Binder design review: a nanobody against phosphoribosylformylglycinamidine synthase

The target is bacterial phosphoribosylformylglycinamidine synthase, possibly just one domain of it: MSATEIEGMIRAGIPDATVEMTDLAGDNDHWQARVTSPAFAGKSRVQQHKMVYDALGGKMGGTLHALQLTTALPS

The starting nanobody, numbered sequentially along the chain as the target is: QVQLVESGGGLVQVGGSLRLSCVVSGSISSIYILGWYRQAPGKRREMVADILGSSLVDYAGSVKGRFTISRDNAKKTSYLQMNNVKPEDTGVYYCRLYSIRSYWGQGTQVTVSS

Backbone model:
Amino acid sequence: MSATEIEGMIRAGIPDATVEMTDLAGDNDHWQARVTSPAFAGKSRVQQHKMVYDALGGKMGGTLHALQLTTALPS
Amino acid sequence: QVQLVESGGGLVQVGGSLRLSCVVSGSISSIYILGWYRQAPGKRREMVADILGSSLVDYAGSVKGRFTISRDNAKKTSYLQMNNVKPEDTGVYYCRLYSIRSYWGQGTQVTVSS
């Protein structure tokens, strides 16, 4: 699954998000994502991660096997 | 295949304590949230507590200050310490693993008696 596809799903669920993707193994399968959004304001780190996982819609196990996720507020 | 097995449920008196355990089996190569949910008869399943990593926690307001979630990453186990239990805490408690996929355990019954 490509970085563009993953970013697209995240931004569809979190429209104001900025997504920085890194391919950890060069294999289009093991990704790191840094997701920044003002929608994370007032939410715990747990809630922020849940918002991203919800945006991915449970499709990850079939087409994406690994994601290391970091969430942040805009600077 | 990821599987979650809960244990530690049972009968506990009002004001008493009980500790639930959830063992994760299988391989997960992503960061994941371990959580506890509960469902009382005739009610929807509700979040009780979540833990991300080793120490980032979130609690339902109704259990805050009484319940503590923890995890042992080496043993791939989540714990829910239930203190000062109330009749409203009665229900089936489900372990959840929330990551790029979501997995549920089969549940363990907790019954609070007066």

All structures here are computed, and every statement about binding comes from a prediction rather than a measurement.

The first round makes L56I and S99M in the binder, and the modelled interaction gets weaker. In the parent, binder Leu56 in CDR2 rests against the target's helical Arg45, while Ser99 in CDR3 only grazes target Tyr53. The variant cannot be placed reliably on the target, so there are no new contacts to explain the loss. The starting design remains the parent.

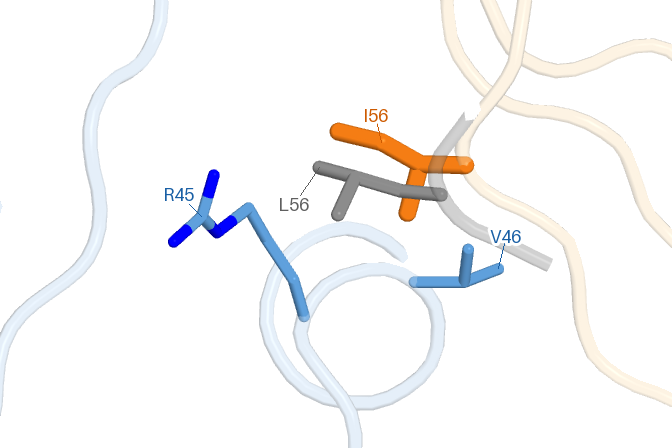
L56I beside target Arg45 and Val46, with the old side chain in gray, the new one in orange and target residues in blue, as in all close-ups. Each close-up shows one of several predicted models, with close polar atoms joined by dashes; the description keeps to bonds found in a majority of the models.

Round 2 tries S30E and L52F, leaving the nanobody less likely to bind, by the model. Its Ser30 in CDR1 had hydrogen bonded to the backbone of target Leu67, and its Leu52 in CDR2 had nestled against Arg45, Val46 and His49 on the target helix. Glutamate is longer than serine and cannot donate that bond, while phenylalanine may crowd the helix. With no dependable pose, both explanations are guesses, and neither change is kept.

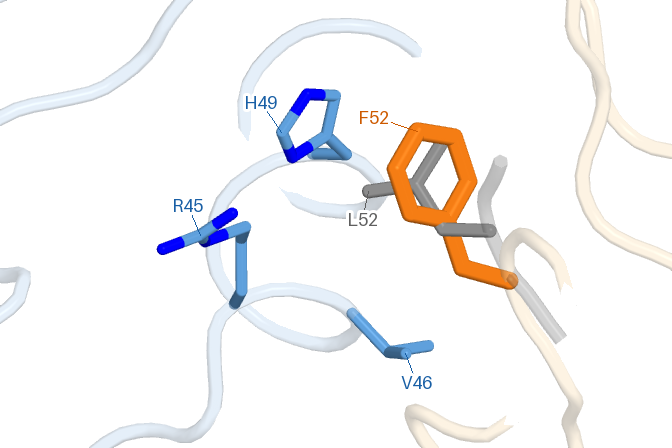
L52F with target Arg45, Val46 and His49.

With D58N and S99M in round 3, the modelled interaction gets much weaker. Binder Asp58 in CDR2 lies against target Val46 in the parent, and the variant has no trustworthy pose. Asparagine keeps the size of aspartate but drops its negative charge, which may matter near a helix carrying Arg45 and Lys50. Met99 has also appeared in an earlier loss, however, so the cause stays open. The parent stands.

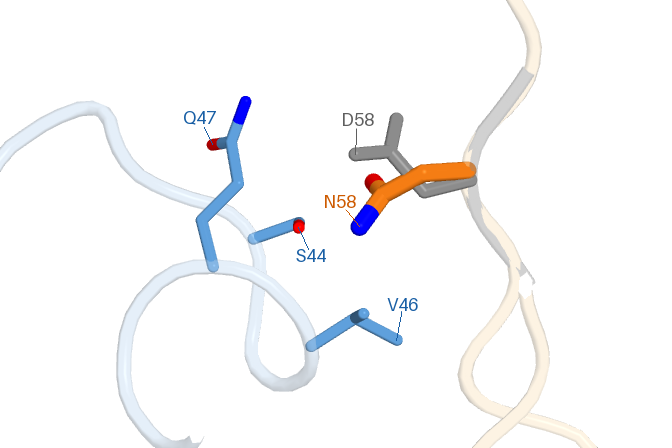
D58N, laid onto the earlier design's pose, with target Ser44, Val46 and Gln47.

Round 4 combines I31S and S99Y, and the modelled interaction gets stronger. Binder Ile31 had offered a backbone hydrogen bond to target Tyr53. Ser31 keeps it, pairs backbone to backbone with target Leu67, and bonds to the backbone of Leu69. A small polar residue plausibly lets CDR1 draw close to this strand. In CDR3, Tyr99 reaches much farther than serine, laying its ring against target Tyr53, Leu64, His65 and Leu67 and hydrogen bonding to the backbones of Leu64 and Leu67. Binder Ser30 also settles against target Ala66. The credit cannot be divided, and both changes pass into the new parent.

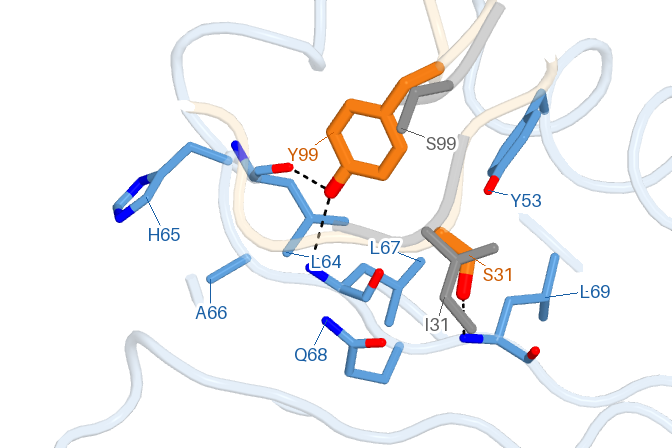
I31S and S99Y with target Tyr53 and the stretch from Leu64 to Leu69.

Round 5 brings L56R, Y99S and I100F, and the modelled interaction stays about the same. Binder Arg56 still leans on target Arg45, though it brings like charges together. Ser99 gives up the tyrosine's broad contacts and only brushes target Tyr53. Binder Phe100 touches target Leu56 and Leu64, as Ile100 did, but misses Met60. Meanwhile binder Ser30 regains its bond to the Leu67 backbone. The changes may offset one another, but the result shows that Tyr99 is dispensable in at least this combination. The parent is retained.

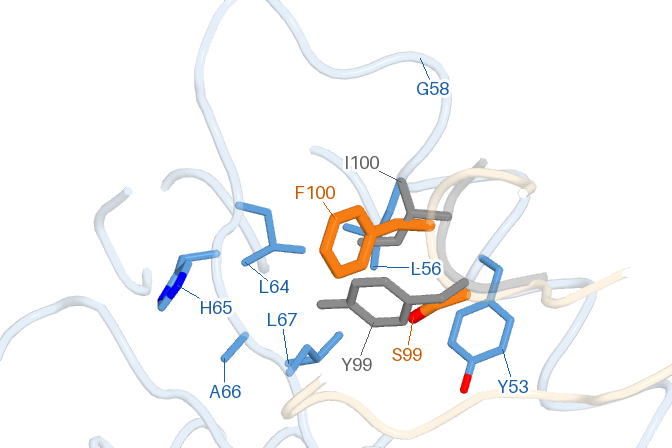
I100F and Y99S with target residues including Tyr53, Leu56, Leu64 and Leu67.

L56G, Y98I and R101T, in round 6, make the nanobody more likely to bind, by the model. Binder Gly56 gives up most of the leucine's contact with target Arg45. Binder Tyr98 had touched target Lys50 and Tyr53 and hydrogen bonded to Asp54, whereas Ile98 keeps only the contact with Lys50. Thr101, like the arginine before it, hardly meets the target.

The gains lie in CDR1, where Ser29 now contacts target Ala66 and Ser31 adds hydrogen bonds to Tyr53 and the Leu67 backbone. Binder Arg96 also no longer sits close to the like charge of target Lys50. Trimming bulky side chains may let the binder seat itself better, though no single change can be credited. All three go into the new parent.

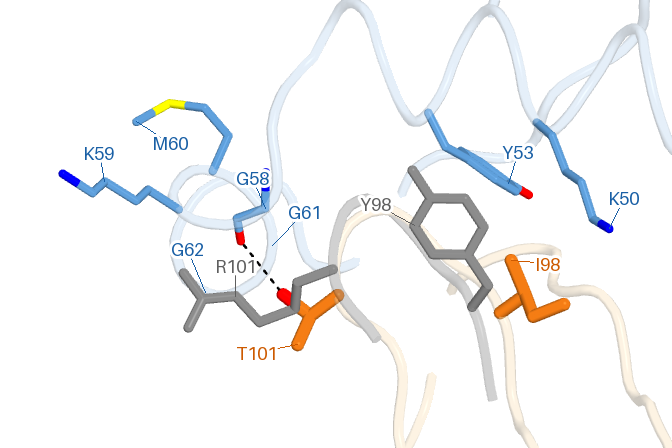
Y98I and R101T with target Lys50, Tyr53 and the stretch from Gly58 to Gly62.

In round 7, S29L, S31R and G56E leave the modelled interaction far weaker. Binder Ser29 had contacted target Ala66 and bonded through its backbone to Gln68, but Leu29 merely skims His65. Arg31 keeps the backbone bond to target Tyr53 and loses the serine's bonds to Leu67 and Leu69. Binder Glu56 does reach target Arg45, but no salt bridge appears. The likely reading is that larger side chains pry CDR1 off the strand. The changes are dropped.

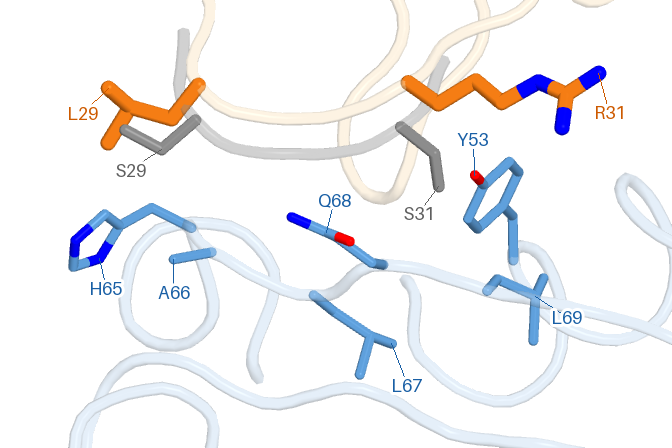
S31R and S29L with target Tyr53 and the stretch from His65 to Leu69.

Round 8 introduces S30P and I98P, and by the model the design is much less likely to bind. Binder Ser30 had rested on target Ala66 and Leu67, and Ile98 on Lys50, but neither proline holds a lasting contact. Binder Ser29 loses its bond to Gln68, Ser31 loses its backbone pairing with Leu67, and Tyr99 now meets target Lys50 and Asp54. Proline restricts the backbone and lacks an amide hydrogen, so it probably distorts one or both loops. The parent stays.

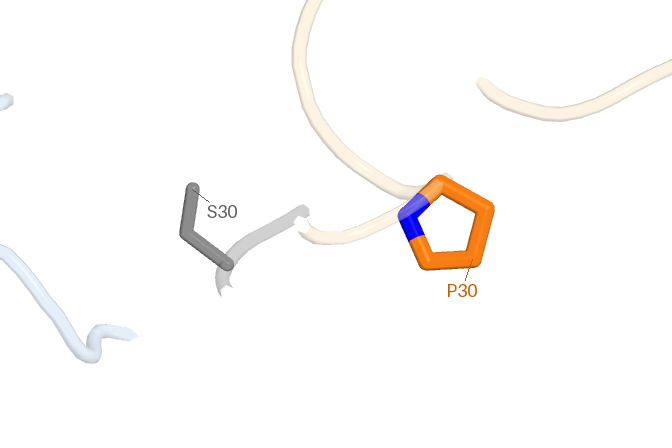
S30P, with the old binder laid onto the new pose and no target residue near enough to draw.

The modelled interaction weakens sharply with S29Q and I33N in round 9. In the parent, binder Ser29 sits by target Ala66 and Gln68, and Ile33 makes a nonpolar contact with Val46. Glutamine adds bulk by the strand, and asparagine puts a polar amide where a hydrophobic side chain seems suited. No reliable pose emerges to test either idea, and both changes are discarded.

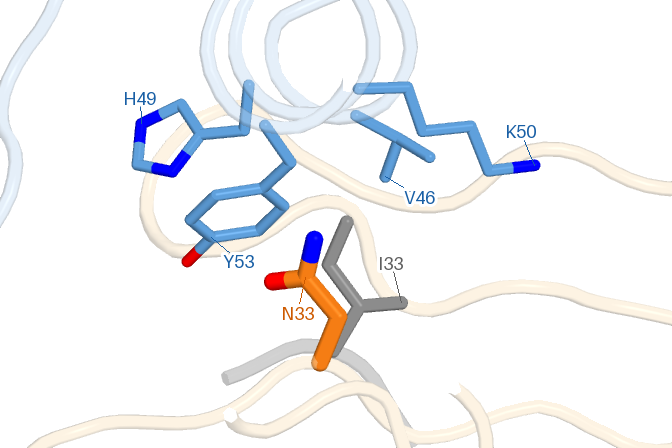
I33N, laid onto the earlier design's pose, with target Val46, His49, Lys50 and Tyr53.

Round 10 pairs L52I with D58H, giving a design far less likely to bind, by the model. Binder Leu52 had covered target Arg45, Val46 and His49, while Asp58 in this parent touches Val46 and hydrogen bonds to Ser44. Isoleucine branches closer to the backbone than leucine, and histidine replaces a small acid with a ring. Either could spoil the fit to the helix, but the variant's placement is too uncertain to say. The parent is unchanged.

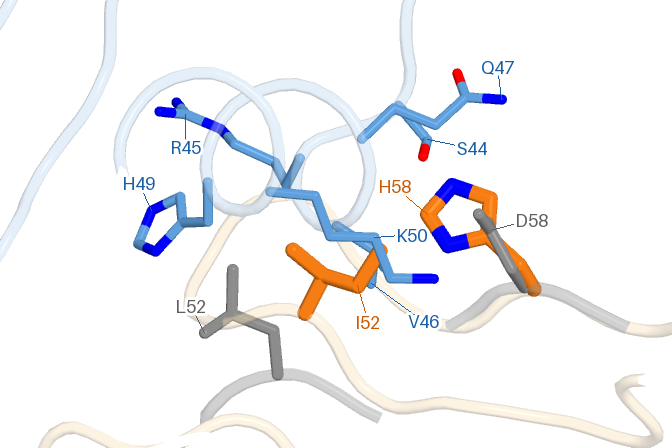
L52I and D58H, laid onto the earlier design's pose, with target Ser44 to Gln47, His49 and Lys50.

Round 11 changes the same positions with L52S and D58Q, and the modelled interaction is again much weaker. Serine would remove most of the nonpolar surface that binder Leu52 presents to the helix, while glutamine lengthens and neutralizes the side chain near target Ser44. These are inferences from the parent, since the variant has no credible pose. It is set aside.

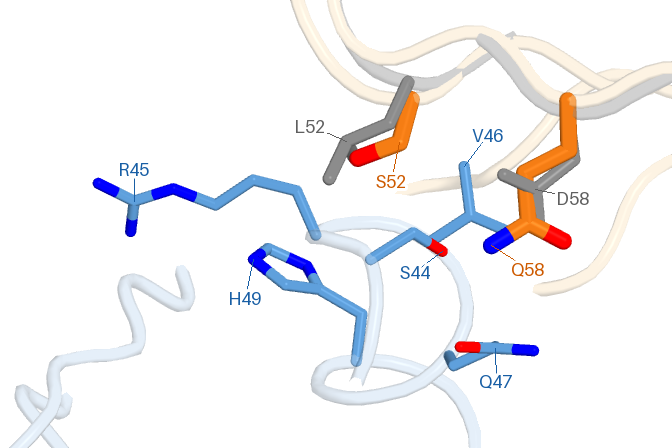
L52S and D58Q, laid onto the earlier design's pose, with target Ser44 to Gln47 and His49.

Round 12 makes S55G and V57I in CDR2, and the modelled interaction gets stronger. Binder position 55 has no consistent target contact before or after, and Ile57 only grazes target Val46, as valine did. Elsewhere, binder Ile33 trades Val46 for Tyr53, and Ile100 leaves Tyr53. These contacts do not explain the gain, which may come from the shape of the loop. This variant becomes the parent.

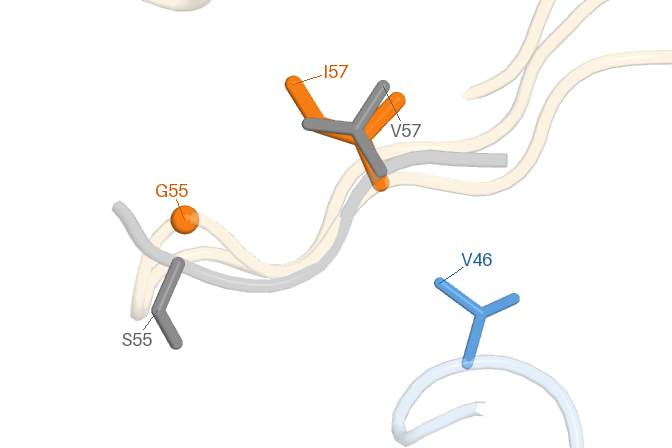
V57I and S55G with target Val46.

S29L and Y99V, in round 13, make binding much less likely, by the model. This time binder Leu29 preserves the serine's contacts with target Ala66 and Gln68. Val99 reaches only target Tyr53, giving up the tyrosine's hold on Leu64, His65 and Leu67. CDR1 also rearranges: Ser30 gains bonds to the target backbone, while Ser31 gains one to Gln68 but loses bonds to Tyr53 and Leu67. The missing ring is a plausible cause, but Leu29 also featured in an earlier large loss. Neither change is carried forward.

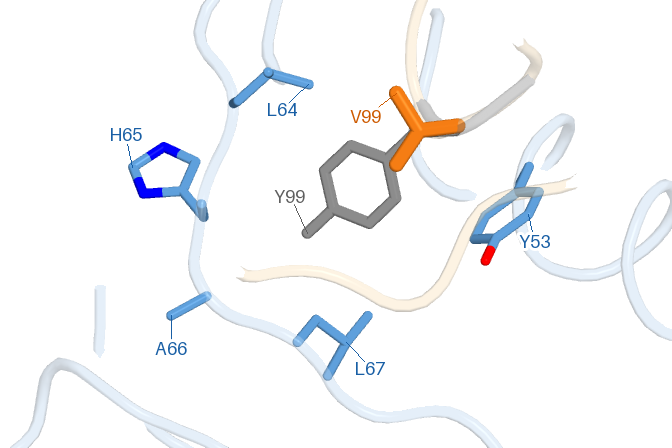
Y99V with target Tyr53 and the stretch from Leu64 to Leu67.

Round 14 tests I33L and D58K, and the modelled interaction becomes far weaker. The parent sets Ile33 against target Tyr53 and Asp58 against Val46, and the variant cannot be positioned with confidence. Leucine alters the shape at position 33, while lysine reverses the charge at 58 near a basic helix. Every replacement of Asp58 so far has accompanied a large predicted loss, though always alongside another change. The parent holds.

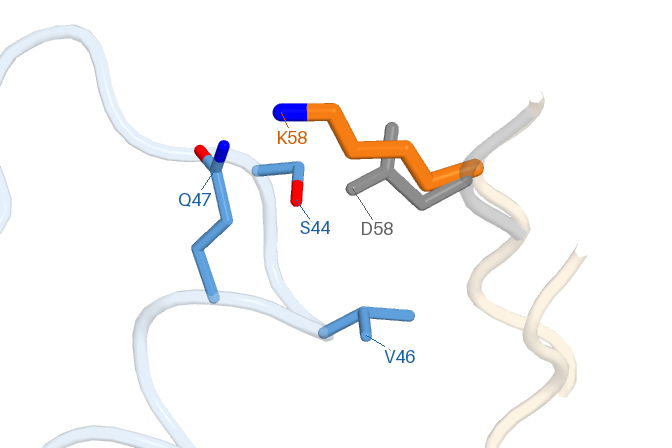
D58K, laid onto the earlier design's pose, with target Ser44, Val46 and Gln47.

Round 15 applies G56L, I57V and Y99G, and the nanobody is less likely to bind, by the model. Binder Leu56 recovers its contact with target Arg45, and Val57 remains at the fringe of Val46. Gly99 loses the tyrosine's ring contacts and hydrogen bonds, and neighbouring Ile100 slips off target Leu56. Binder Ser30 gains bonds to the backbone of target His65, Ala66 and Leu67, apparently without making up the difference. Because two earlier changes are also reversed, the loss cannot be pinned on position 99. The parent is kept.

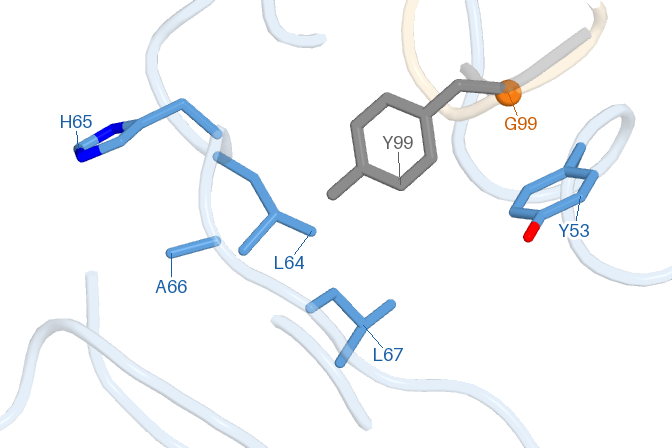
Y99G with target Tyr53 and the stretch from Leu64 to Leu67.

With D50Y and Y99M in round 16, the modelled interaction gets much weaker. Binder Asp50 in CDR2 had touched target Val46 and formed a salt bridge with Lys50, which a bulky, neutral tyrosine cannot reproduce. Met99 lacks the ring and hydroxyl that Tyr99 presents to the target's Leu64 to Leu67 stretch. No dependable pose is available to separate these effects, and the changes are rejected.

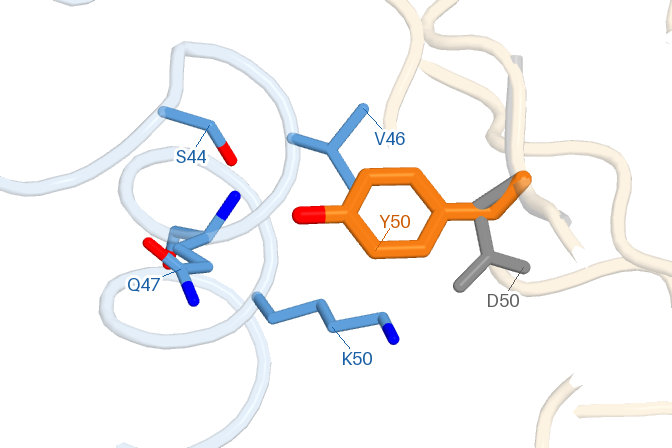
D50Y, laid onto the earlier design's pose, with target Ser44, Val46, Gln47 and Lys50.

The best design is the one from round 12, carrying I31S, S55G, L56G, V57I, Y98I, S99Y and R101T. Its interface is predicted with confidence, and its modelled interaction is far stronger than that of the start. Its sequence is: QVQLVESGGGLVQVGGSLRLSCVVSGSISSSYILGWYRQAPGKRREMVADILGSGGIDYAGSVKGRFTISRDNAKKTSYLQMNNVKPEDTGVYYCRLIYITSYWGQGTQVTVSS

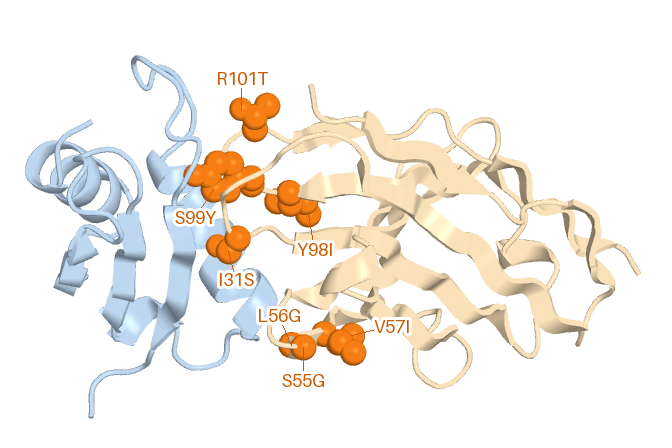
The whole final complex, with the target in pale blue, the binder in pale orange and the side chains that differ from the start as orange spheres.

The predictions favor a binder that holds both the target helix from Arg45 to Leu56 and the loop and strand from Leu64 to Leu69. Along the strand, they favor small residues at binder positions 29 to 31, with Ser31 bonding to target Tyr53, Leu67 and Leu69. On the helix, they favor Asp50 opposite target Lys50, Leu52 against Arg45, Val46 and His49, Asp58 beside Val46, and Ile33 against Tyr53. Between these regions, Tyr99 supplies a ring and hydrogen bonds, although one combination does about as well without it, and hydrophobic Ile100 covers target Leu56, Gly57 and Leu64. The favored design also has glycines at binder positions 55 and 56 and trimmed side chains at 98 and 101, none of which carries much of the interface.

The predictions disfavor added bulk at binder positions 29 to 31, prolines at 30 and 98, replacement of Asp50 or Asp58, and even conservative swaps at Ile33 and Leu52. Every round made several changes at once, so each of these preferences rests on combinations and remains an inference for any single position.